Designing an antibody against acyl carrier protein

How does an antibody grip a surface where acidic side chains lie beside exposed hydrophobic ones? Covering a methionine or valine is generally favorable, but taking water away from a carboxylate is costly unless a charge or hydrogen bond compensates. This site on acyl carrier protein from Bacillota presents both chemistries, along a helix and the loop that follows it. All structures and binding outcomes here are computed predictions, not measurements.

The target sequence is: MVFEKVAKILAEHKEIEVSEIHPESTLEELGLDSLDTVDLIMQFEDEFNVSLEMDEKIKTVGDIVKLIEDNME

The starting antibody Fv is: VH: QVQLQQWGAGLLKPSETLSLTCAVYGGSFSRNRWSWIRQPPGKGLEWIGEIRQGGSASYNPSLKSRVTMSVDTSKNQFSLKVSSVTAADTAVYFCARMDGRLYAIDVWGKGTTVTVSS VL: QSVLTQPPSASGTPGQRVSISCSGSSSLIDAIYVWWYQQLPGTAPKLLIFGNNKRPSGVPDRFSGSKSGTSASLAISGLRSEDEADYYCAARNIFRNRVVFGTGTKVTVL

The two are predicted to dock like this:
């Protein structure tokens, strides 16, 4: 459920197919720059109603999903 | 054009709870976040926190244990509570809009002066 | 707690350029966005610069912002008496999910 919503938001943002996004996909591979990162984090916070703190260990879509899940009630 | 109108009790005794409310006119809660900032007399600005439409909040770590924010989307209002106040909480309190398109706090209320008696 | 440090004061004569620095640790300035605010006496702050260097509608182009490394700067060119105010930087740090305001700079027009 969380992965599916994250993948959908990423796919819409980068204008690619959801099927191209996997848990092991890196943010770098998806071509996300600093403005993309800010926009996406704010979208994820709004979608899941969570407060997120990114760190440099977050590299993959799966890492983002876990971050969101760890902050959900 | 977005405008913010704020109210709440301006004079408190130590240990009381500060309660402030801010109403949003001329805009929606969608894509915006709602902030509280305070300014002690003669001092600088201190961010207290922000709240999203769904009620999730982010707080200044130094205040987090005493601060609660809430939102009432049906009234276009958001609120701040600061528990166990002391003289150090004396300040002007501003509500403000964090604009999701600018990624900036761009609209401010006029401020509410809060004095905690000694 | 993280701090954005500004000089406590700056001054110039009408027509001069005044620059205000805003510095912090690399972990704080890792925030992508720095803002600048003008606060006239007795009023709420007004947004001057967002996104490091962008002006909202209605802010004159003599106000400019920049950011490099762990430092940001606000420049006021063509200084006017109406520019006498307190100026604050602020940074949003998405990694720490918080906003920090600078210590503030009082600008005096001589």
């Amino acid at each position: 459920m969380v992965f599916e919503k994250v993948a959908k938001i990423l796919a819409e943002h980068k204008e690619i197919e959801v099927s191209e996004i996997h848990p092991e996909s890196t943010l770098e591979e998806l071509g996300l720059d600093s403005l993309d990162t800010v926009d996406l984090i704010m979208q994820f916070e709004d979608e899941f109603n969570v407060s997120l703190e990114m760190d440099e260990k977050i590299k993959t879509v799966g890492d983002i999903v876990k971050l969101i899940e760890d902050n959900m009630e | 054009q977005v405008q913010l109108q704020q109210w709440g009790a301006g004079l408190l005794k130590p240990s009381e709870t500060l309660s402030l409310t801010c109403a949003v006119y001329g805009g929606s809660f969608s894509r915006n976040r709602w902030s509280w900032i305070r300014q002690p007399p003669g001092k600088g600005l201190e961010w207290i926190g922000e709240i999203r439409q769904g009620g999730s909040a982010s707080y200044n770590p130094s205040l987090k244990s005493r601060v609660t924010m809430s939102v009432d989307t049906s009234k276009n209002q958001f609120s701040l509570k600061v528990s166990s106040v002391t003289a150090a909480d004396t300040a002007v309190y501003f509500c403000a809009r964090m604009d999701g398109r600018l990624y900036a706090i761009d609209v401010w209320g006029k401020g509410t002066t809060v004095t905690v008696s000694s | 707690q993280s701090v954005l440090t500004q000089p406590p004061s700056a001054s110039g004569t009408p027509g001069q350029r005044v620059s205000i620095s805003c510095s912090g640790s690399s972990s704080l300035i890792d925030a992508i966005y720095v803002w600048w605010y003008q606060q006239l006496p007795g009023t709420a702050p007004k947004l001057l610069i967002f996104g490091n260097n962008k002006r909202p509608s209605g802010v004159p182009d003599r106000f400019s912002g920049s950011k490099s490394g762990t430092s940001a700067s606000l420049a006021i060119s063509g200084l006017r008496s109406e520019d006498e105010a307190d100026y604050y930087c602020a940074a949003r740090n998405i990694f720490r999910n918080r906003v920090v305001f600078g210590t503030g700079t009082k600008v005096t027009v001589l």

HC and LC mark residues of the antibody's heavy and light chains, numbered sequentially along each chain rather than by an antibody scheme. Residues without a chain label belong to the target. Each trial edits the running best, initially the starting design.

What happens with Y to W at position 103 in HC CDR3, together with I to L at position 94 in LC CDR3? Predicted affinity is about unchanged. HC Y103 lies against D39 and M42 and hydrogen bonds to D39; tryptophan loses the bond but also reaches V38. LC L94 keeps the isoleucine's contact with V38 and adds a backbone hydrogen bond with M54. Nearby, LC I32 gains contact with L35 while LC Y33 leaves V38. Gains and losses may cancel, and neither edit is kept.

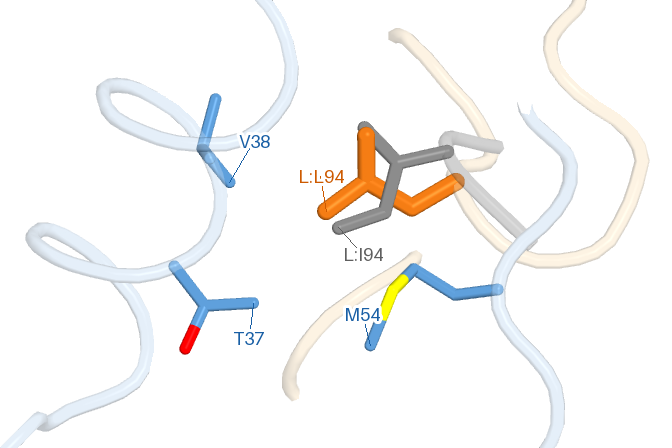
I to L at LC position 94 is shown with the old side chain gray, the new one orange, and target T37, V38 and M54 blue. Here and below, any dashes link polar atoms that lie close in one sampled model; the discussion ignores those that don't recur across predictions.

What about R to D at position 33 in HC CDR1, with I to M at LC position 94? The calculation disfavors the pair. HC R33 forms salt bridges with E45 and D46 and hydrogen bonds to the M42 backbone. The variant cannot be placed reliably, so its contacts are unknown. Aspartate would plausibly repel those acids, although the methionine replacing LC I94 beside V38 may contribute.

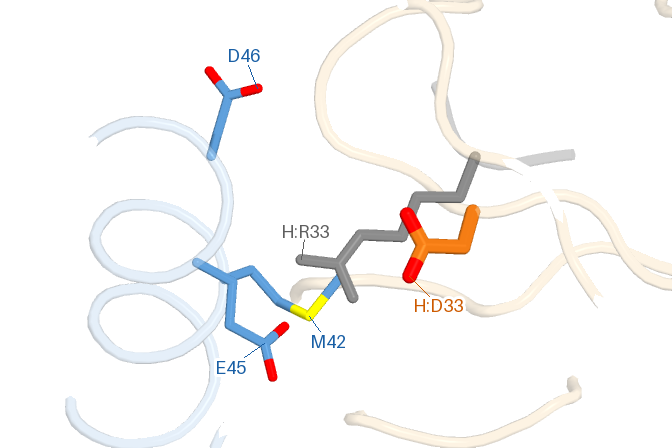
R to D at HC position 33 appears beside M42, E45 and D46.

How does G to Q at position 55 in HC CDR2 fare? It is expected to reduce affinity. HC G55 only grazes N49, and the variant's arrangement is uncertain, so contacts do not explain the result. Glycine may allow a loop shape that glutamine resists.

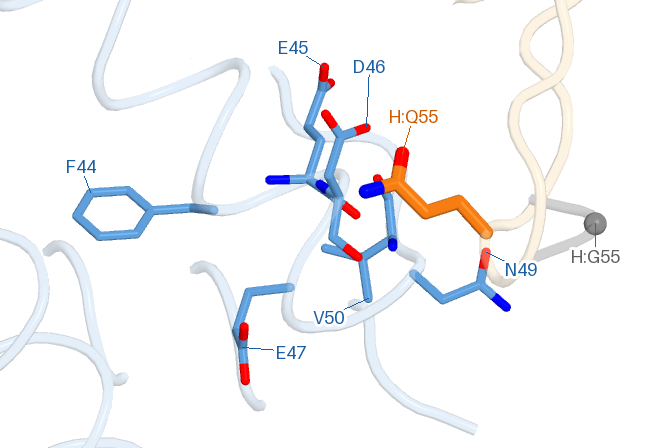
G to Q at HC position 55 is overlaid on the earlier pose near D46, N49 and V50.

What follows from G to E at position 54 in HC CDR2, with F to V at position 95 in LC CDR3? The combination is disfavored by the calculation. The HC G54 backbone hydrogen bonds to N49, and LC F95 rests against M54 and D55. No dependable complex emerges afterward. Glutamate brings negative charge toward an acidic target, and valine covers less surface than phenylalanine; either could matter.

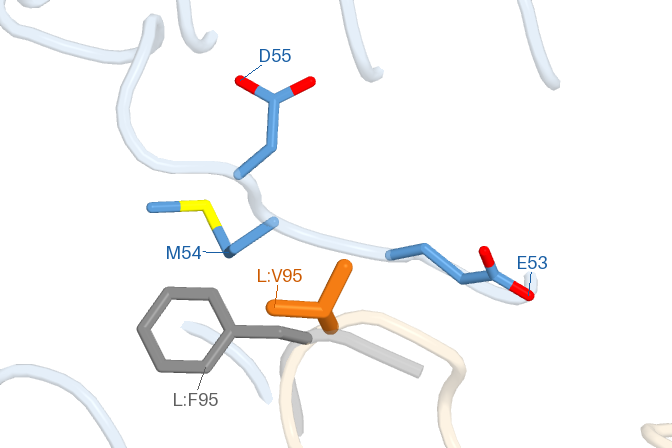
F to V at LC position 95 is superimposed on the earlier pose with E53, M54 and D55.

What does R to F at position 52 in HC CDR2 do? This edit is expected to reduce affinity. HC R52 makes a salt bridge with E45, hydrogen bonds to the V50 backbone and lies against S51. Phenylalanine's placement is unresolved, but it can supply neither polar interaction, suggesting that bulk alone is insufficient here.

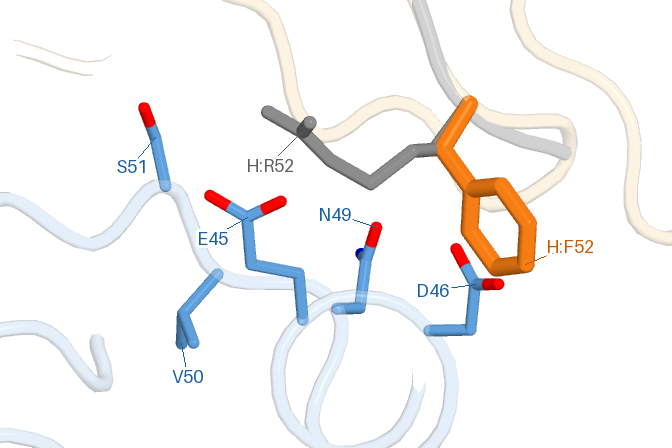
R to F at HC position 52 is overlaid on the earlier pose beside E45, V50 and S51.

And G to N at HC position 54, with N to A at position 97 in LC CDR3? The calculation disfavors them. LC N97 hydrogen bonds to E45, S51 and the L52 backbone, and alanine lacks the amide suited to that work. The HC edit might also disturb the backbone bond to N49. Without a trustworthy structure, both explanations remain inferences.

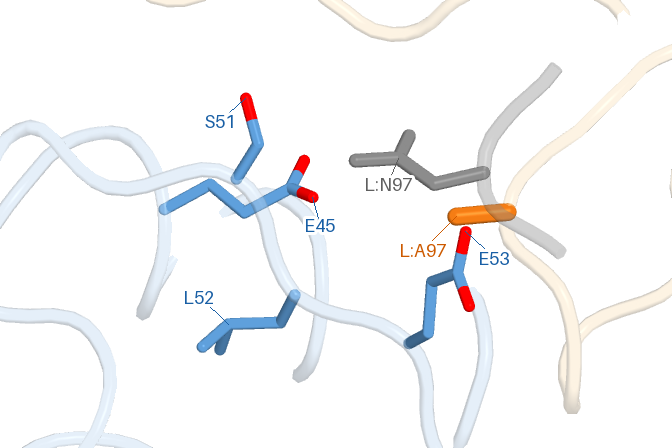
N to A at LC position 97 is shown with E45, S51 and L52.

How about R to Y at both HC position 52 and position 96 in LC CDR3? Together they are expected to reduce affinity. LC R96 only brushes E53, whereas HC R52 pairs with E45. The new contacts are undetermined, but tyrosine's hydroxyl cannot replace a positive charge. That fits the phenylalanine result, without excluding an effect of the LC edit.

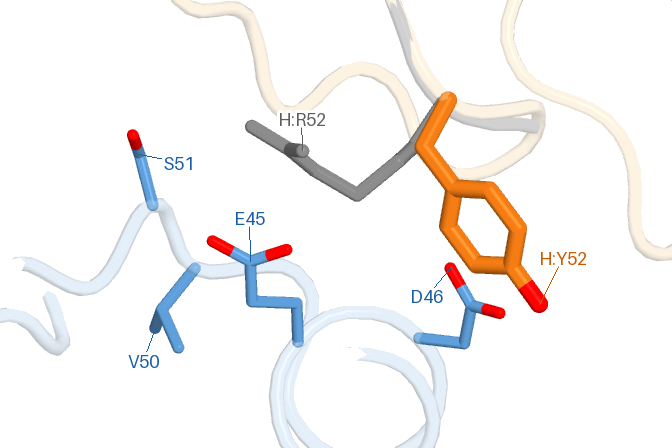
R to Y at HC position 52 is laid over the earlier pose near E45, V50 and S51.

Does G to S at HC position 55 change anything? Yes, it is disfavored by the calculation. Again, glycine's faint contact with N49 explains little, and the variant has no reliable placement. Since small serine and longer glutamine both fare worse, the position may need glycine's backbone freedom.

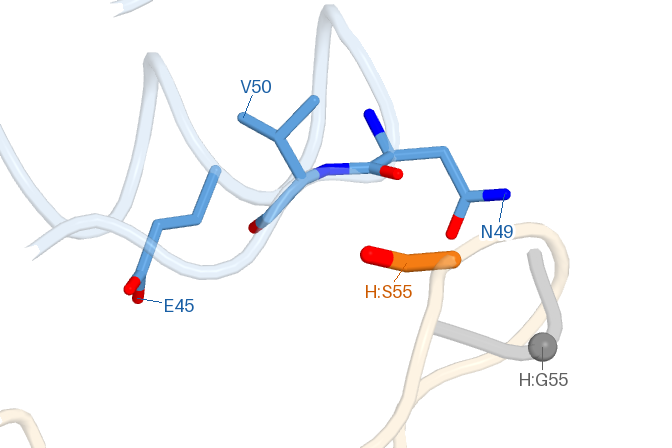
G to S at HC position 55 is overlaid on the earlier pose with E45, N49 and V50.

What comes of R to K at LC position 96, with N to A at LC position 97? Expected affinity is reduced. Lysine preserves the charge that lay near E53, while alanine removes the amide beside E45, S51 and L52. This casts suspicion on the alanine, though the edits are not separated and the new geometry is uncertain.

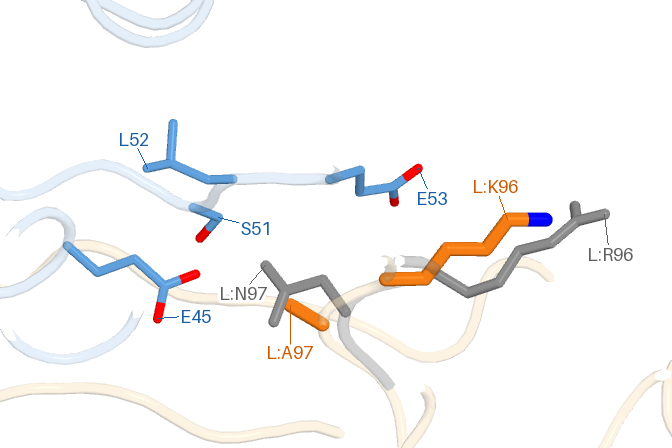
R to K at LC position 96 and N to A at LC position 97 appear with E45, S51, L52 and E53.

Where does S to L at position 56 in HC CDR2 lead, alongside F to H at LC position 95? The calculation disfavors this variant. HC S56 nestles against N49 and V50, where leucine might be too bulky. Histidine is more polar than phenylalanine and may suit M54 less well. The modelled complex is too doubtful to distinguish these possibilities.

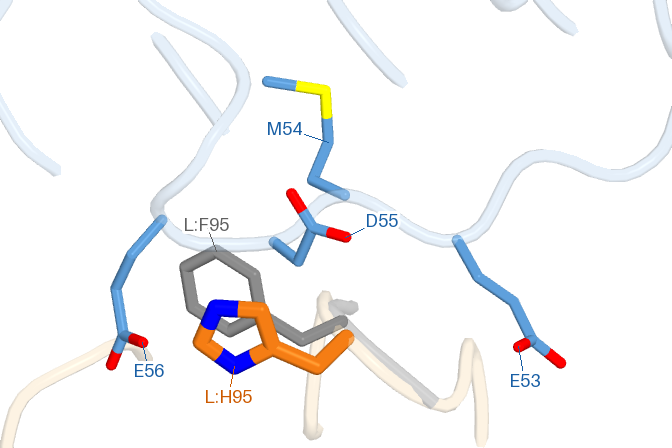
F to H at LC position 95 is shown near M54 and D55.

What does G to N at HC position 54 do by itself? It is expected to reduce affinity. Glycine's backbone bonds to N49, and a side chain may crowd or reshape that turn, though the variant's contacts cannot be established. The earlier pairing with LC A97 therefore cannot be blamed on alanine alone.

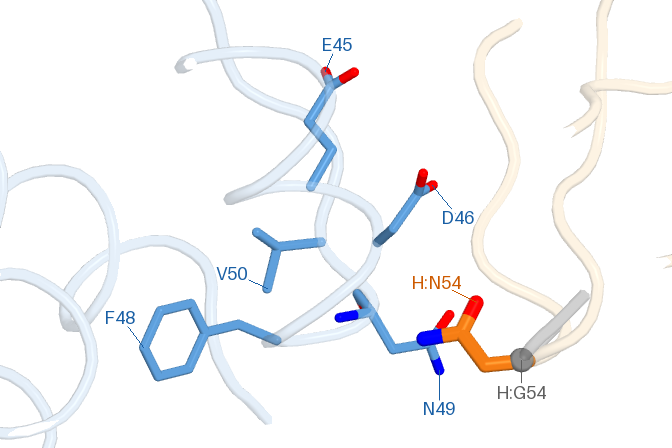
G to N at HC position 54 is superimposed on the earlier pose near D46, N49 and V50.

How does I to F at LC position 94 compare? The calculation has no clear preference. Phenylalanine retains contact with V38 and extends to T37, while LC Y33 loses contact with V38. The position seems to tolerate a larger hydrophobic group without profiting from it. The starting design remains the running best.

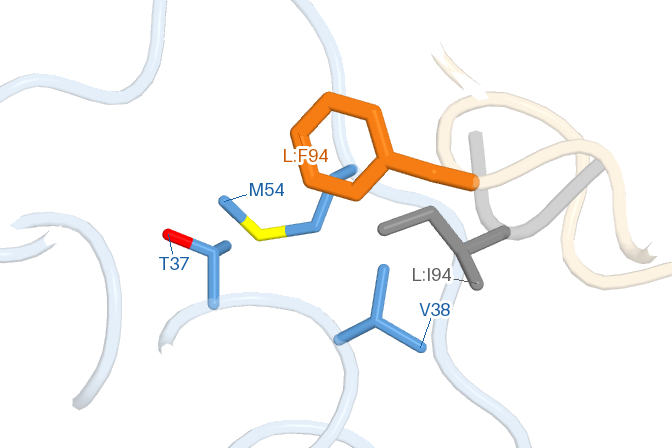
I to F at LC position 94 appears with T37, V38 and M54.

What about Y to L at HC position 103? This edit is expected to enhance affinity. Leucine gives up tyrosine's hydrogen bond to D39 but stays against D39 and M42, and HC R31 gains contact with Q43. A compact aliphatic group may fit beside methionine and let neighboring loops settle. Tryptophan also lost the bond, with no net gain in its paired trial, so fit seems the likelier explanation. HC L103 joins the running best.

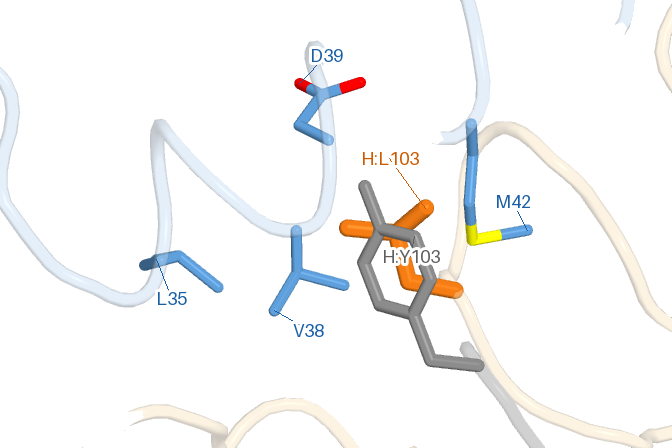
Y to L at HC position 103 is shown with V38, D39 and M42.

What is the effect of R to S at position 92 in LC CDR3? It is strongly disfavored by the calculation. In the running best, LC R92 lies against M42, a reminder that arginine offers a long hydrocarbon stem as well as charge. Serine may leave a gap or withdraw support from the loop, though no dependable structure shows which.

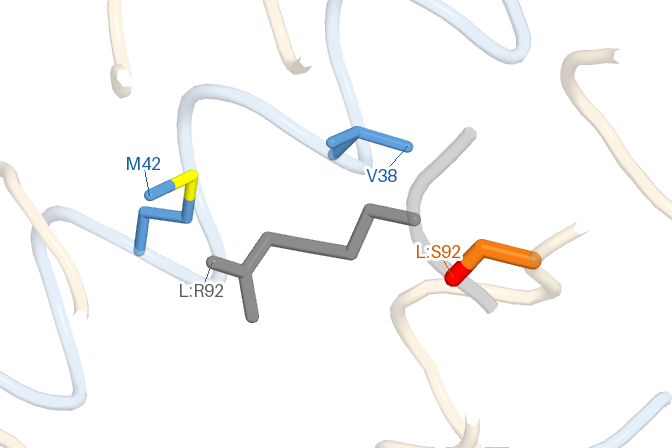
R to S at LC position 92 appears beside V38 and M42.

And R to I at HC position 33, with R to Y at LC position 92? The pair is expected to reduce affinity greatly. Both arginines contact M42, and HC R33 also pairs with E45 and D46. Their replacements cannot be located with confidence. They offer hydrophobic surface but no positive charge, which may be a poor exchange at this mixed patch.

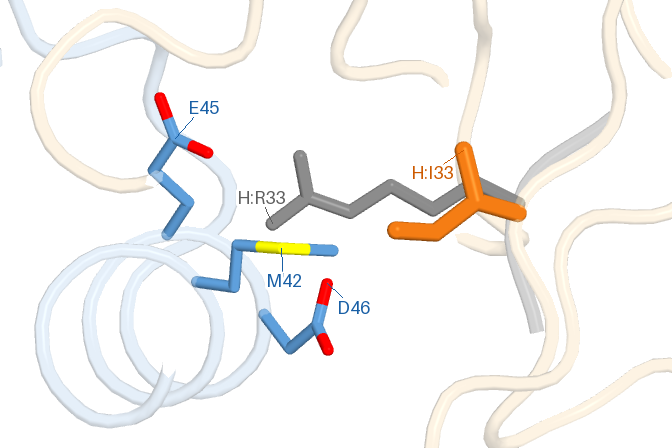
R to I at HC position 33 is overlaid on the earlier pose with M42, E45 and D46.

How do R to Q at HC position 33 and G to E at HC position 54 fare? The calculation disfavors them heavily. Glutamine can hydrogen bond but cannot reproduce the salt bridges to E45 and D46, and glutamate replaces the glycine bonded to N49. The binding geometry is unresolved, and lost attraction, added repulsion and loop strain could all contribute.

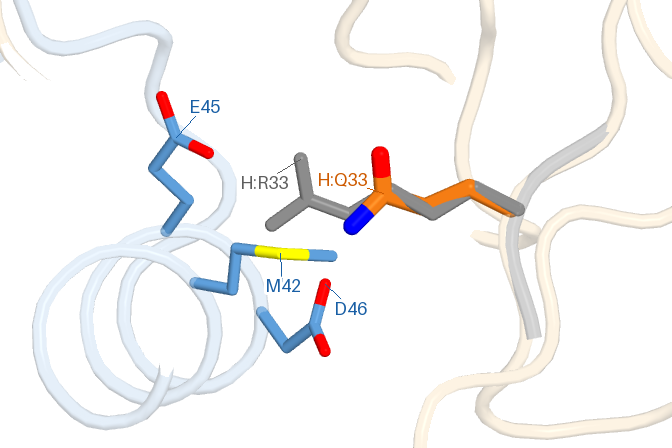
R to Q at HC position 33 is laid over the earlier pose near M42, E45 and D46.

What results from R to D at position 31 in HC CDR1, with N to A at LC position 97? A large reduction in affinity is expected. In the running best, HC R31 forms a salt bridge with D39 and touches Q43. Aspartate could turn attraction into repulsion while alanine removes the amide near E45 and S51. No reliable complex is obtained, and neither edit is isolated.

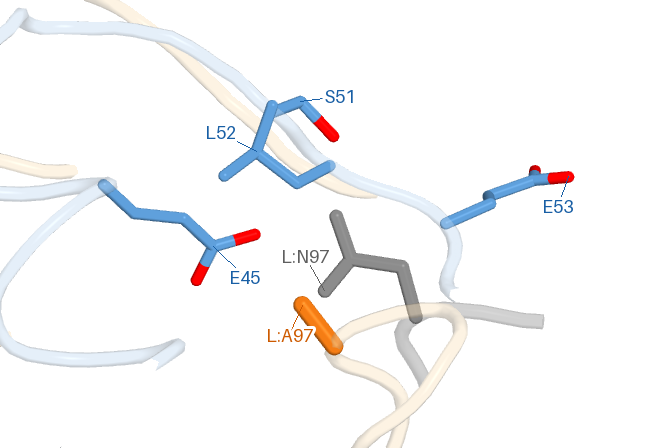
N to A at LC position 97 is overlaid on the earlier pose with E45, S51 and L52.

What happens with I to S at position 32 in LC CDR1, plus N to D at position 53 in LC CDR2? The pair is favored by the calculation. LC I32 skims S34 and V38, and serine just as lightly meets L35 and V38. LC position 53 has no persistent target contact before or after. Elsewhere, the HC G55 backbone gains a hydrogen bond to N49. Local contacts do not explain the gain, and neither edit can be credited alone. Both are carried forward.

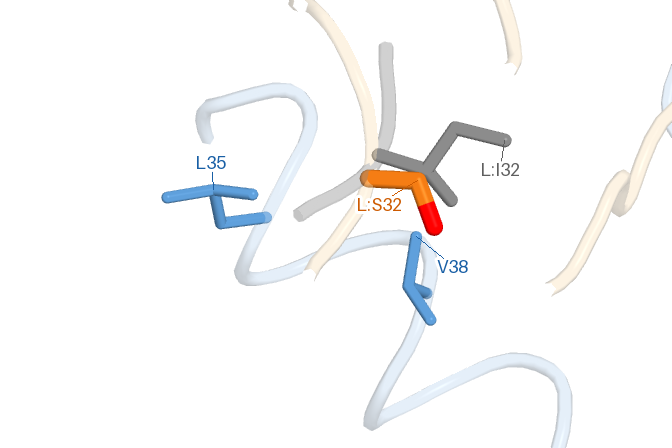
I to S at LC position 32 is shown near L35 and V38.

The overall best design thus carries Y to L at HC position 103, I to S at LC position 32 and N to D at LC position 53. The calculation strongly favors it over the start, with moderate confidence in its interface.

Its sequence is: VH: QVQLQQWGAGLLKPSETLSLTCAVYGGSFSRNRWSWIRQPPGKGLEWIGEIRQGGSASYNPSLKSRVTMSVDTSKNQFSLKVSSVTAADTAVYFCARMDGRLLAIDVWGKGTTVTVSS VL: QSVLTQPPSASGTPGQRVSISCSGSSSLIDASYVWWYQQLPGTAPKLLIFGNDKRPSGVPDRFSGSKSGTSASLAISGLRSEDEADYYCAARNIFRNRVVFGTGTKVTVL

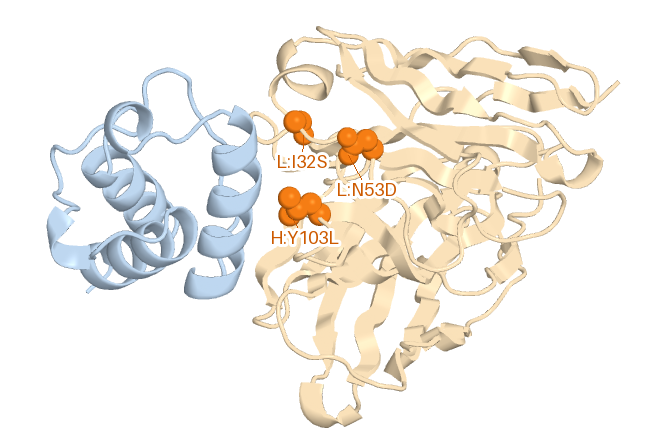
The final complex shows the target in pale blue, the antibody in pale orange and the changed side chains as orange spheres.

What, then, does this target want? The predictions favor arginines facing its acids: HC R31 at D39, HC R33 at E45 and D46, and HC R52 at E45. Around M42, they favor leucine at HC position 103 and the long side chain of LC R92, with HC M98 also in contact. Hydrophobic LC I94 and LC F95 cover V38 and M54, and LC position 94 tolerates phenylalanine. Along the target loop from N49 to L52, they favor glycine at HC positions 54 and 55 and, on the evidence of paired edits only, small HC S56 and hydrogen-bonding LC N97. LC S32 and LC D53 are favored together, for reasons that remain unclear.

The predictions argue against neutralizing or reversing the interface arginines, shortening LC R92, adding side chains to the glycine turn, or stripping polar partners from the target loop.